# Substitutions in a nanobody against a bacterial RNA-binding protein

The target was an RNA-binding protein from Pseudomonadota, and the binding site lay mostly on its loops and a short stretch of strand.

Target sequence: MKRKFLALSIVAPSGQRIAQGMKTLEVRSWHPEQLPLKDLLLVENKNFLNHDADEEQGVAVALVDVESVHVWQRNEVEAACASYWAEGYFAWQLSNVRPIKNRVEVPAKRKIYLIEMDHA

Starting nanobody: QLQLVETGGGLVKPGGSLRLSCVVSGFTLSDDTFAWVRQAPGKELEWVSDIYPDTGRAYYADSVKGRFTISTDNAKNTLYLQMSSLKPEDTAVYYCARRGESIDDFLDYWGQGTQVTVSS

Predicted structure:
Amino acid sequence: MKRKFLALSIVAPSGQRIAQGMKTLEVRSWHPEQLPLKDLLLVENKNFLNHDADEEQGVAVALVDVESVHVWQRNEVEAACASYWAEGYFAWQLSNVRPIKNRVEVPAKRKIYLIEMDHA
Amino acid sequence: QLQLVETGGGLVKPGGSLRLSCVVSGFTLSDDTFAWVRQAPGKELEWVSDIYPDTGRAYYADSVKGRFTISTDNAKNTLYLQMSSLKPEDTAVYYCARRGESIDDFLDYWGQGTQVTVSS
Repeated sequence: MKRKFLALSIVAPSGQRIAQGMKTLEVRSWHPEQLPLKDLLLVENKNFLNHDADEEQGVAVALVDVESVHVWQRNEVEAACASYWAEGYFAWQLSNVRPIKNRVEVPAKRKIYLIEMDHA
Repeated sequence: QLQLVETGGGLVKPGGSLRLSCVVSGFTLSDDTFAWVRQAPGKELEWVSDIYPDTGRAYYADSVKGRFTISTDNAKNTLYLQMSSLKPEDTAVYYCARRGESIDDFLDYWGQGTQVTVSS
């Protein structure tokens, strides 16, 4: 049975790092319009998507909740599994991480988008 | 067709000034966030400055605050870095780069760089 999900694409290996509990903050220059987000589907893909129309195949790796967003702080680089800190980014606090065990291929797109996926 | 071309580097004495230019092709300057970064010989890449198009705000590394000014000319699709009170430690190749929306791809397009040498 297919269900609709809000989805966010994430370049490998960051999606797996979230699924494994290593990366607890997702860091973007933008943030969701409404919070908290429940059941956000993380879609891991290979290449960064730089333009609005960019799309490629990805793999659903986890469902997460986004509890809150705050301005990203210098002492949070490790929590984001990031290589650099810079001003102008928002940290998305992730929780309730539910890894997806079966390989499910789905499209990866920019921003937050709707996807249909078979889910038990 | 995305290109970033830096010019304006050169040899200058300590205390001197230079203005670097970055001509952007393949997208509109005001639609994205751009940064100046630099790499000194044998050193890691250092973020220098960026400008946010939605607010017009500029951000600077502590090492350059008060001495460097980032600006844009949208009619010319050109980003500038005005450097003054130059010090020998400012010697580096300076790159213009596009800021990524995700910290996982902090700078996703790069120019070829322009050499700045500050020497007595």

Residues are numbered sequentially along each chain, not by an antibody scheme. Initially, the nanobody's CDR3 loop made nearly every contact. It paired with the target backbone at Val27 and Ser29 and lay against the target's aromatic Trp30, Phe48, Trp72, Tyr84 and Tyr89, with charged residues such as Glu87 and Arg110 nearby.

Nothing was measured in a lab: structures and outcomes alike were computed predictions. Each variant was made from, and compared with, the running best nanobody.

## 1. Arg99→Thr + Ser102→Met

In CDR3, Arg99 hydrogen-bonded to target Tyr89 and the backbone of target Glu87, while Ser102 rested against target Arg28. Predicted binding was much weaker with both replaced, and the starting design was kept. No reliable pose emerged. Threonine may have lacked arginine's reach, but methionine could equally have been responsible.

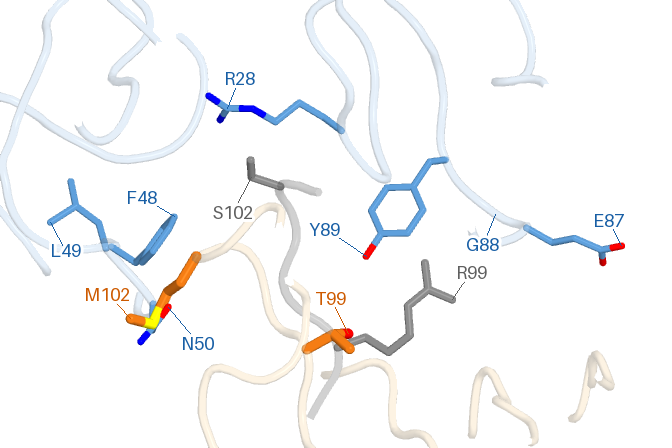
Arg99→Thr + Ser102→Met overlaid on the earlier pose, with old side chains gray, new ones orange and target residues, including Arg28, Glu87 and Tyr89, blue. Dashes in these pictures mark polar contacts in a single prediction; only those that persist from model to model count as bonds in the text.

## 2. Glu101→Ala

Binder Glu101 formed a salt bridge with target Arg110, touched and hydrogen-bonded to target Trp30, and paired backbones with target Ser29. Alanine made the modelled interaction weaker and left the pose uncertain. It can still form backbone hydrogen bonds, so losing the long acidic side chain was the likely cost.

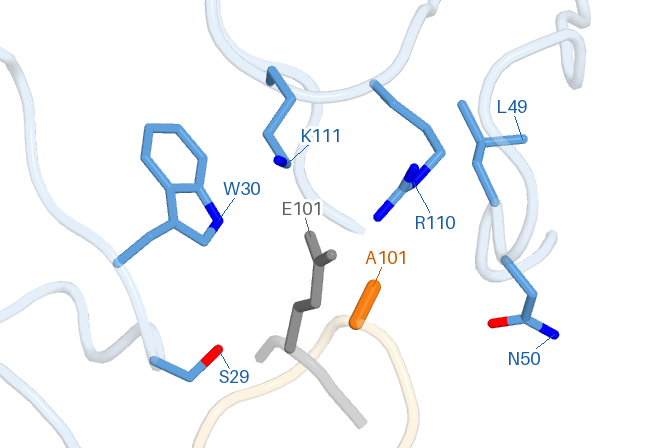
Glu101→Ala on the earlier pose, near target Ser29, Trp30, Arg110 and Lys111.

## 3. Glu101→Asp + Ile103→Val

Each substitution removed one carbon. Glu101 had reached target Arg110, and Ile103 had sat among target Val27, Trp72, Ala82 and Tyr89. Predicted binding came out weaker, with no dependable placement. Aspartate may have held its charge too far from the target's arginine, although the pair did not isolate that effect.

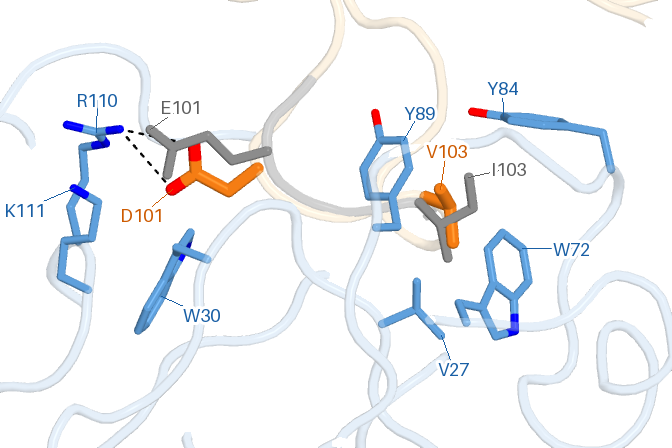
Glu101→Asp + Ile103→Val with target Val27, Trp72, Tyr89 and Arg110.

## 4. Asp54→Glu

Asp54, in CDR2, had no consistent contact with the target. With the longer acid, the modelled interaction got much stronger, and this variant became the running best.

Glu54 had no consistent contact either, but other binder residues engaged target Glu87: Thr33 hydrogen-bonded to its backbone, Thr55 hydrogen-bonded to it, and Tyr52 packed against it. CDR3 gave up some contacts, including Arg99's hydrogen bond to target Tyr89 and Glu101's packing against target Trp30. The benefit was presumably indirect, perhaps a better seating of CDR2 around Glu87.

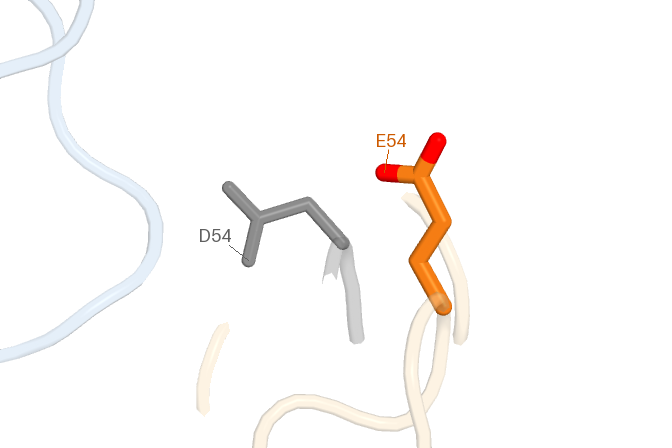
Asp54→Glu, with the old binder overlaid on the new pose and no target residue close enough to draw.

## 5. Glu101→Asp + Ile103→Val

This pair was now applied to the Glu54 design. There, Glu101 formed salt bridges with target Arg110 and Lys111, and Ile103 had added target Tyr84 to its neighbours. Predicted binding was much weaker, and no trustworthy pose was found. A shorter acid might reach the basic residues poorly, but the two substitutions again could not be separated.

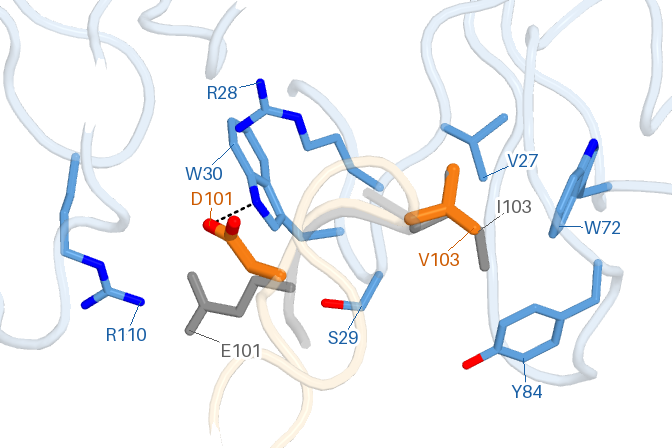
Glu101→Asp + Ile103→Val with target Val27, Ser29, Tyr84 and Arg110.

## 6. Arg57→Tyr

Arg57 of CDR2 lay against target Glu87 and formed a salt bridge with it. Tyrosine left the modelled interaction much weaker and the complex poorly defined. A neutral ring cannot supply an opposing charge, which suggests that the salt bridge mattered.

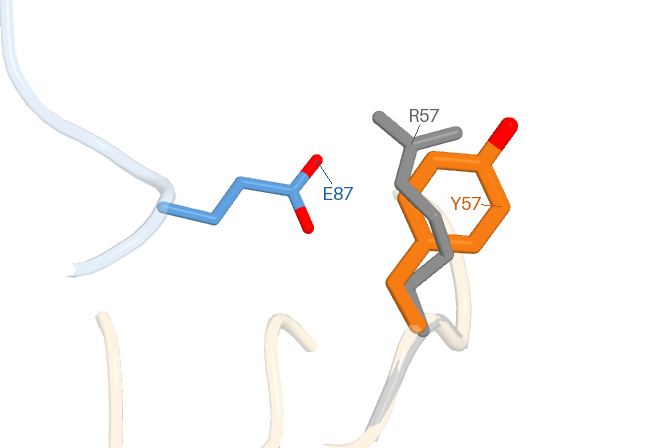
Arg57→Tyr on the earlier pose, beside target Glu87.

## 7. Asp50→Arg + Ser102→Ile

Binder Asp50 only grazed target Ala86, and Ser102 lay against target Arg28. The result was much weaker predicted binding, without a pose reliable enough to interpret. Either the charge reversal in CDR2 or the bulky, branched residue in CDR3 could have disturbed the fit.

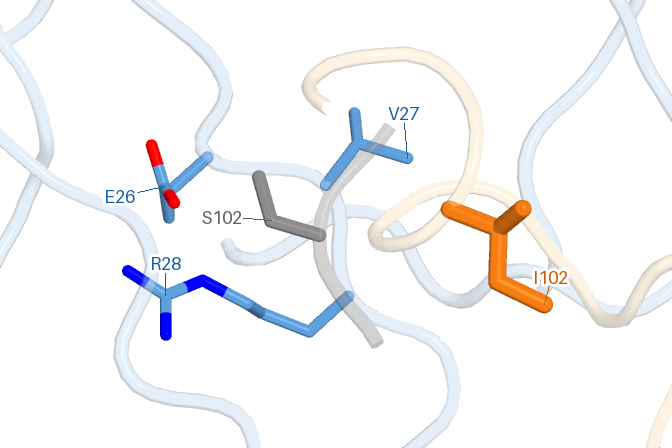
Ser102→Ile on the earlier pose, with target Glu26, Val27 and Arg28.

## 8. Tyr52→Phe + Tyr59→His

In CDR2, Tyr52 packed against target Glu87 and Gly88. Tyr59 touched target Trp85 and Glu87 and hydrogen-bonded to the latter. The modelled interaction got weaker.

Phe52 kept its packing, and His59 kept Glu87 but lost Trp85. Binder Thr33 and Thr55 also lost their hydrogen bonds to Glu87, although CDR3 regained some earlier contacts. A looser hold on that target loop was a plausible cause, but neither substitution could be singled out.

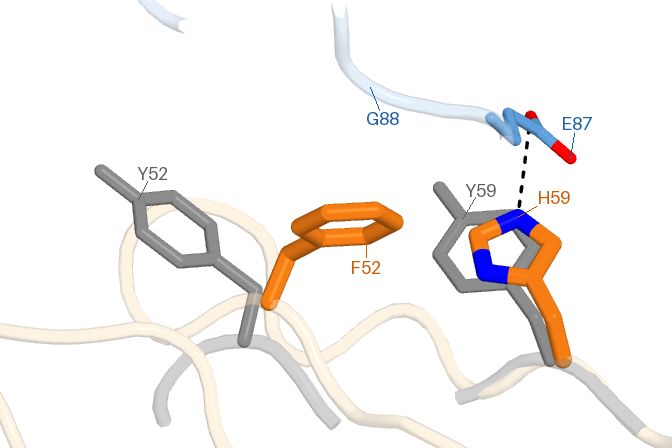
Tyr52→Phe + Tyr59→His by target Glu87 and Gly88, with the old binder overlaid on the new pose.

## 9. Asp50→Ser + Arg57→Asn

Two binder charges were removed: Asp50, which brushed target Ala86, and Arg57, the salt-bridge partner of target Glu87. Predicted binding became weaker.

Neither new residue held a lasting contact. The nanobody shifted, bringing its framework Trp47 against target Trp85, Ala86 and Glu87, while its Thr33, Tyr52 and Thr55 lost contacts with Glu87. This fitted an anchoring role for Arg57, though Ser50 may have contributed.

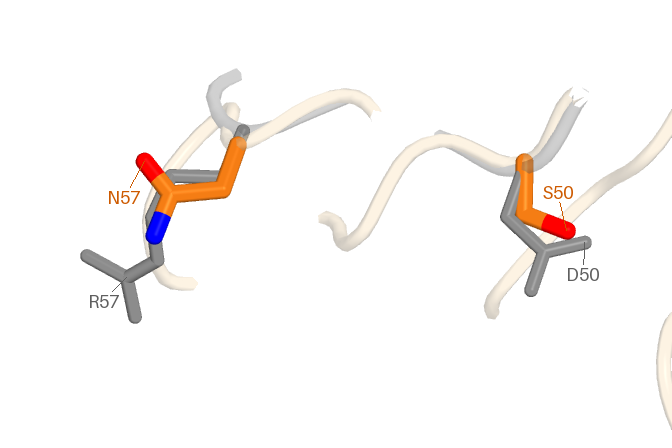
Asp50→Ser + Arg57→Asn, with the old binder overlaid on the new pose and no target residue near enough to show.

## 10. Asp32→Tyr

Asp32, in CDR1, made only glancing contact with target Ser29. The modelled interaction was much weaker with tyrosine, and the nanobody could not be placed with confidence. So marginal a contact did not explain so large an effect.

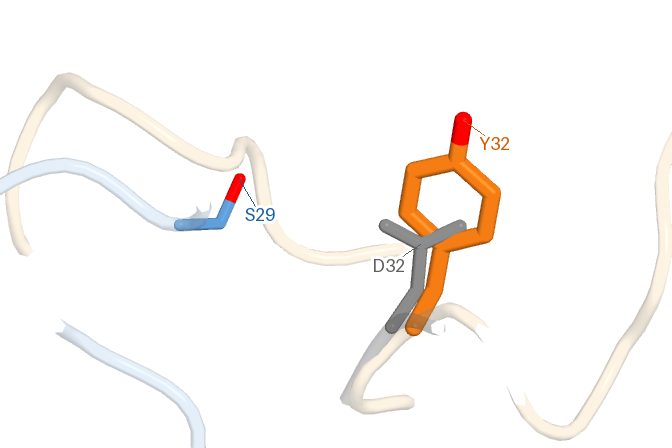
Asp32→Tyr on the earlier pose, near target Ser29.

## 11. Leu107→Arg

Leu107 sat in CDR3 without a regular partner on the target. Arginine made predicted binding much weaker.

Arg107 just reached target Ser83, and the pose moved. Binder Trp47 met target Trp85 and Ala86, and binder Arg98 hydrogen-bonded to target Asn50, but Thr33 and Tyr52 lost their contacts with the target's Glu87 loop. The leucine may have supported CDR3 from within the nanobody, a role poorly suited to a charged residue.

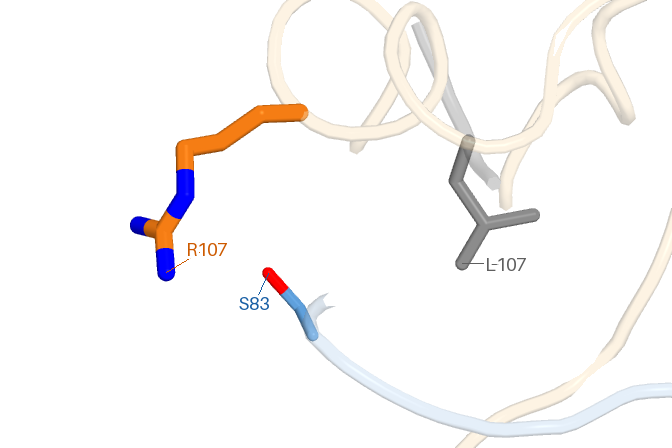
Leu107→Arg near target Ser83, with the old binder overlaid on the new pose.

## 12. Asp32→Tyr + Ile103→Val

Binder Asp32 skimmed target Ser29, while Ile103 nestled among target Val27, Trp72, Ala82, Tyr84 and Tyr89. The modelled interaction got stronger, and both substitutions joined Glu54 in the running best.

Tyr32 made no persistent contact. Val103 kept the backbone hydrogen bonds to target Val27 and Tyr84 and all the packing except that with Ala82. Valine evidently could fit, casting suspicion on Asp101 in variants 3 and 5. It was also the only difference from variant 10, so the two positions may have been coupled, but the contacts did not explain the gain.

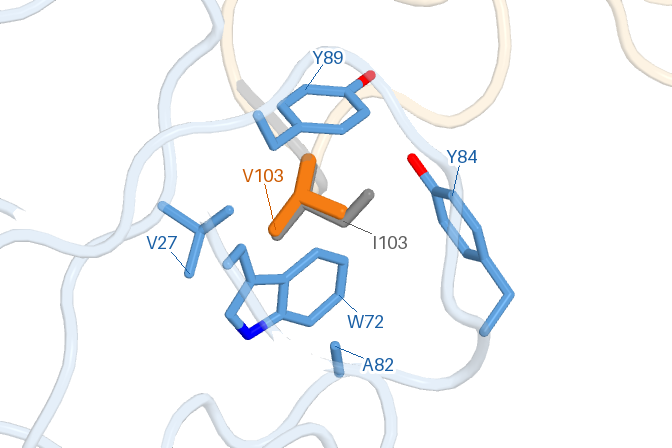
Ile103→Val among target Val27, Trp72, Ala82, Tyr84 and Tyr89.

## 13. Gly100→Tyr

Gly100 of CDR3 hydrogen-bonded through its backbone to target Tyr89. Predicted binding was much weaker with tyrosine there, and no convincing pose remained. The position may have had no room for a side chain, or needed backbone angles that favor glycine.

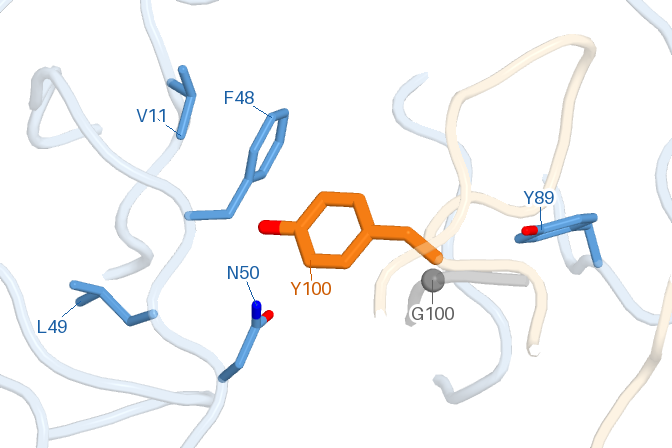
Gly100→Tyr on the earlier pose, with target Phe48, Asn50 and Tyr89.

## 14. Leu107→Arg

In the new running best, Leu107 still had no stable target contact. Once again, arginine made the modelled interaction much weaker, this time leaving the pose unresolved. Similar losses in two backgrounds supported a structural role for the leucine.

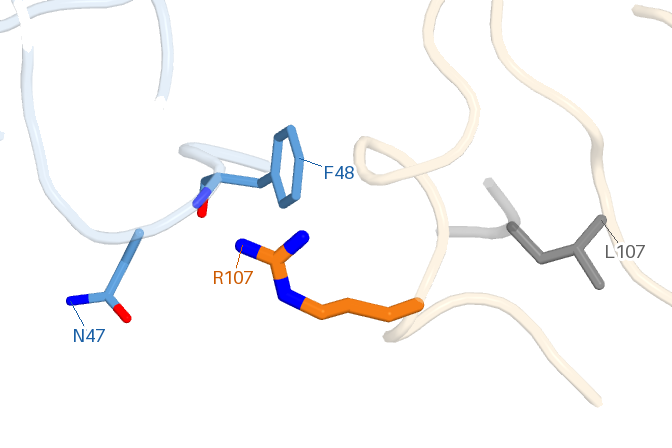
Leu107→Arg on the earlier pose, near target Asn47 and Phe48.

## 15. Gly100→Pro + Glu101→Asp

The backbone of binder Gly100 bonded to target Tyr89, and Glu101 engaged target Ser29, Arg110 and Lys111. Much weaker predicted binding followed, with no credible pose. Proline restricts the backbone and lacks an amide hydrogen, while aspartate shortens the acid's reach, so either could have done harm.

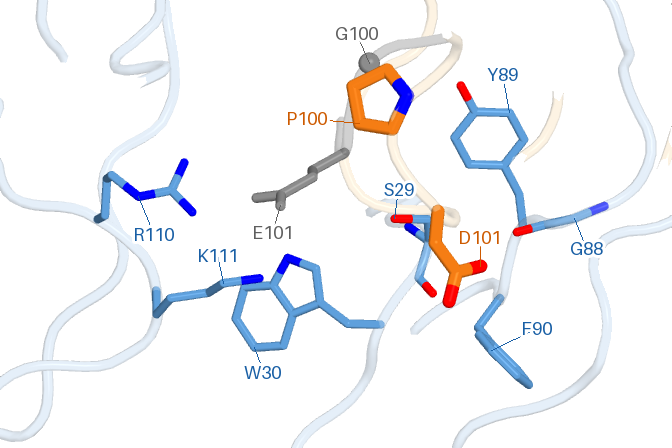
Gly100→Pro + Glu101→Asp on the earlier pose, with target Ser29, Tyr89, Arg110 and Lys111.

## 16. Gly100→Ala

This substitution added just a methyl group to Gly100, whose backbone bonded to target Tyr89. The modelled interaction became much weaker, and the placement was uncertain. That so small a side chain was costly pointed to a very tight space or a glycine-specific conformation.

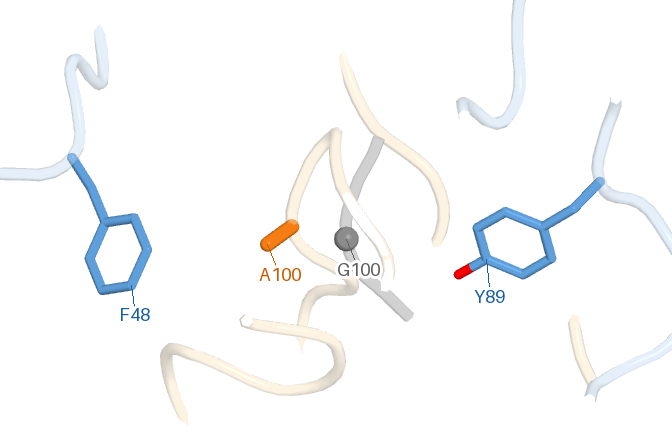
Gly100→Ala with target Phe48 and Tyr89.

## 17. Asp31→Ser + Gly100→Pro

Asp31 of CDR1 had no sustained target contact, whereas Gly100 had its backbone bond to target Tyr89. Predicted binding turned out much weaker, without a well-defined complex. Proline was the likelier cause, given the other Gly100 variants, but Ser31 was not tested alone.

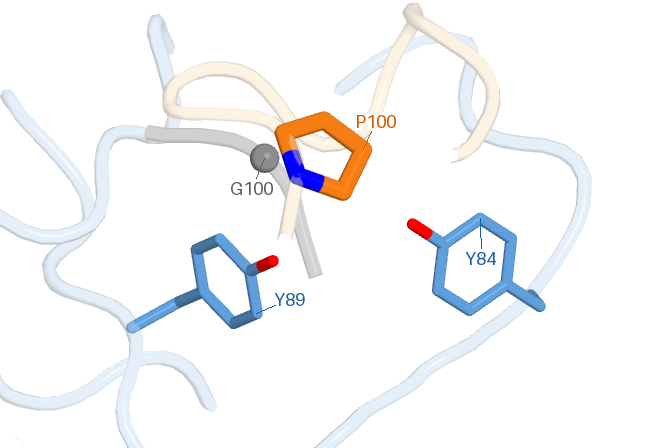
Gly100→Pro with target Tyr84 and Tyr89.

## 18. Tyr52→Lys

Binder Tyr52 lay against target Glu87 and Gly88. With lysine, the modelled interaction got much weaker. Lys52 found no steady partner, despite carrying the opposite charge to Glu87, and binder Thr55 lost its hydrogen bond to that glutamate. The flat ring probably provided a packing surface that a flexible charged chain could not.

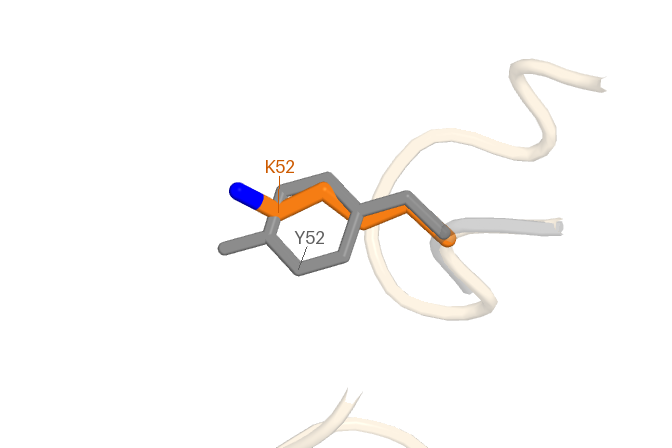
Tyr52→Lys, with the old binder overlaid on the new pose and no target residue within drawing range.

## The best design and what this target wants

Variant 12 was the best overall, carrying Asp32→Tyr + Asp54→Glu + Ile103→Val. Its interface was confidently modelled, and its predicted binding was much stronger than that of the starting design.

Final nanobody: QLQLVETGGGLVKPGGSLRLSCVVSGFTLSDYTFAWVRQAPGKELEWVSDIYPETGRAYYADSVKGRFTISTDNAKNTLYLQMSSLKPEDTAVYYCARRGESVDDFLDYWGQGTQVTVSS

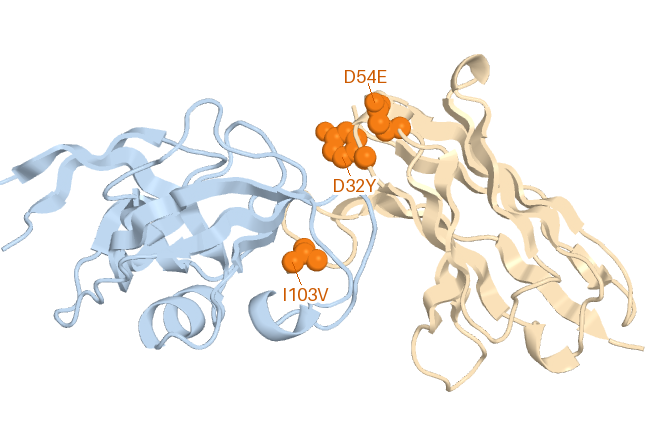
The whole final complex, with the target pale blue, the binder pale orange and side chains that differ from the start as orange spheres.

The predictions favored a CDR3 that paired with the target backbone at Val27 and Ser29. Within that loop, they favored glycine at 100 beside target Tyr89, glutamate at 101 reaching target Arg110 and Lys111, and a branched hydrophobic residue at 103 among target Val27, Trp72, Tyr84 and Tyr89. Valine did best there when accompanied by binder Tyr32 and Glu101.

They also favored surrounding target Glu87 with a positive Arg57, aromatic Tyr52 and Tyr59, and hydrogen-bonding Thr33 and Thr55. Binder Glu54 and Leu107 mattered without steady target contacts, possibly by shaping the loops.

The binder changes to avoid, on these predictions, were adding a side chain at 100, shortening Glu101, removing Arg57, placing a positive charge at 52 or 107, and introducing Tyr32 without Val103. Substitutions at 50, 59, 99 and 102 fared poorly too, but were tried only in pairs, so those positions' individual preferences remained uncertain.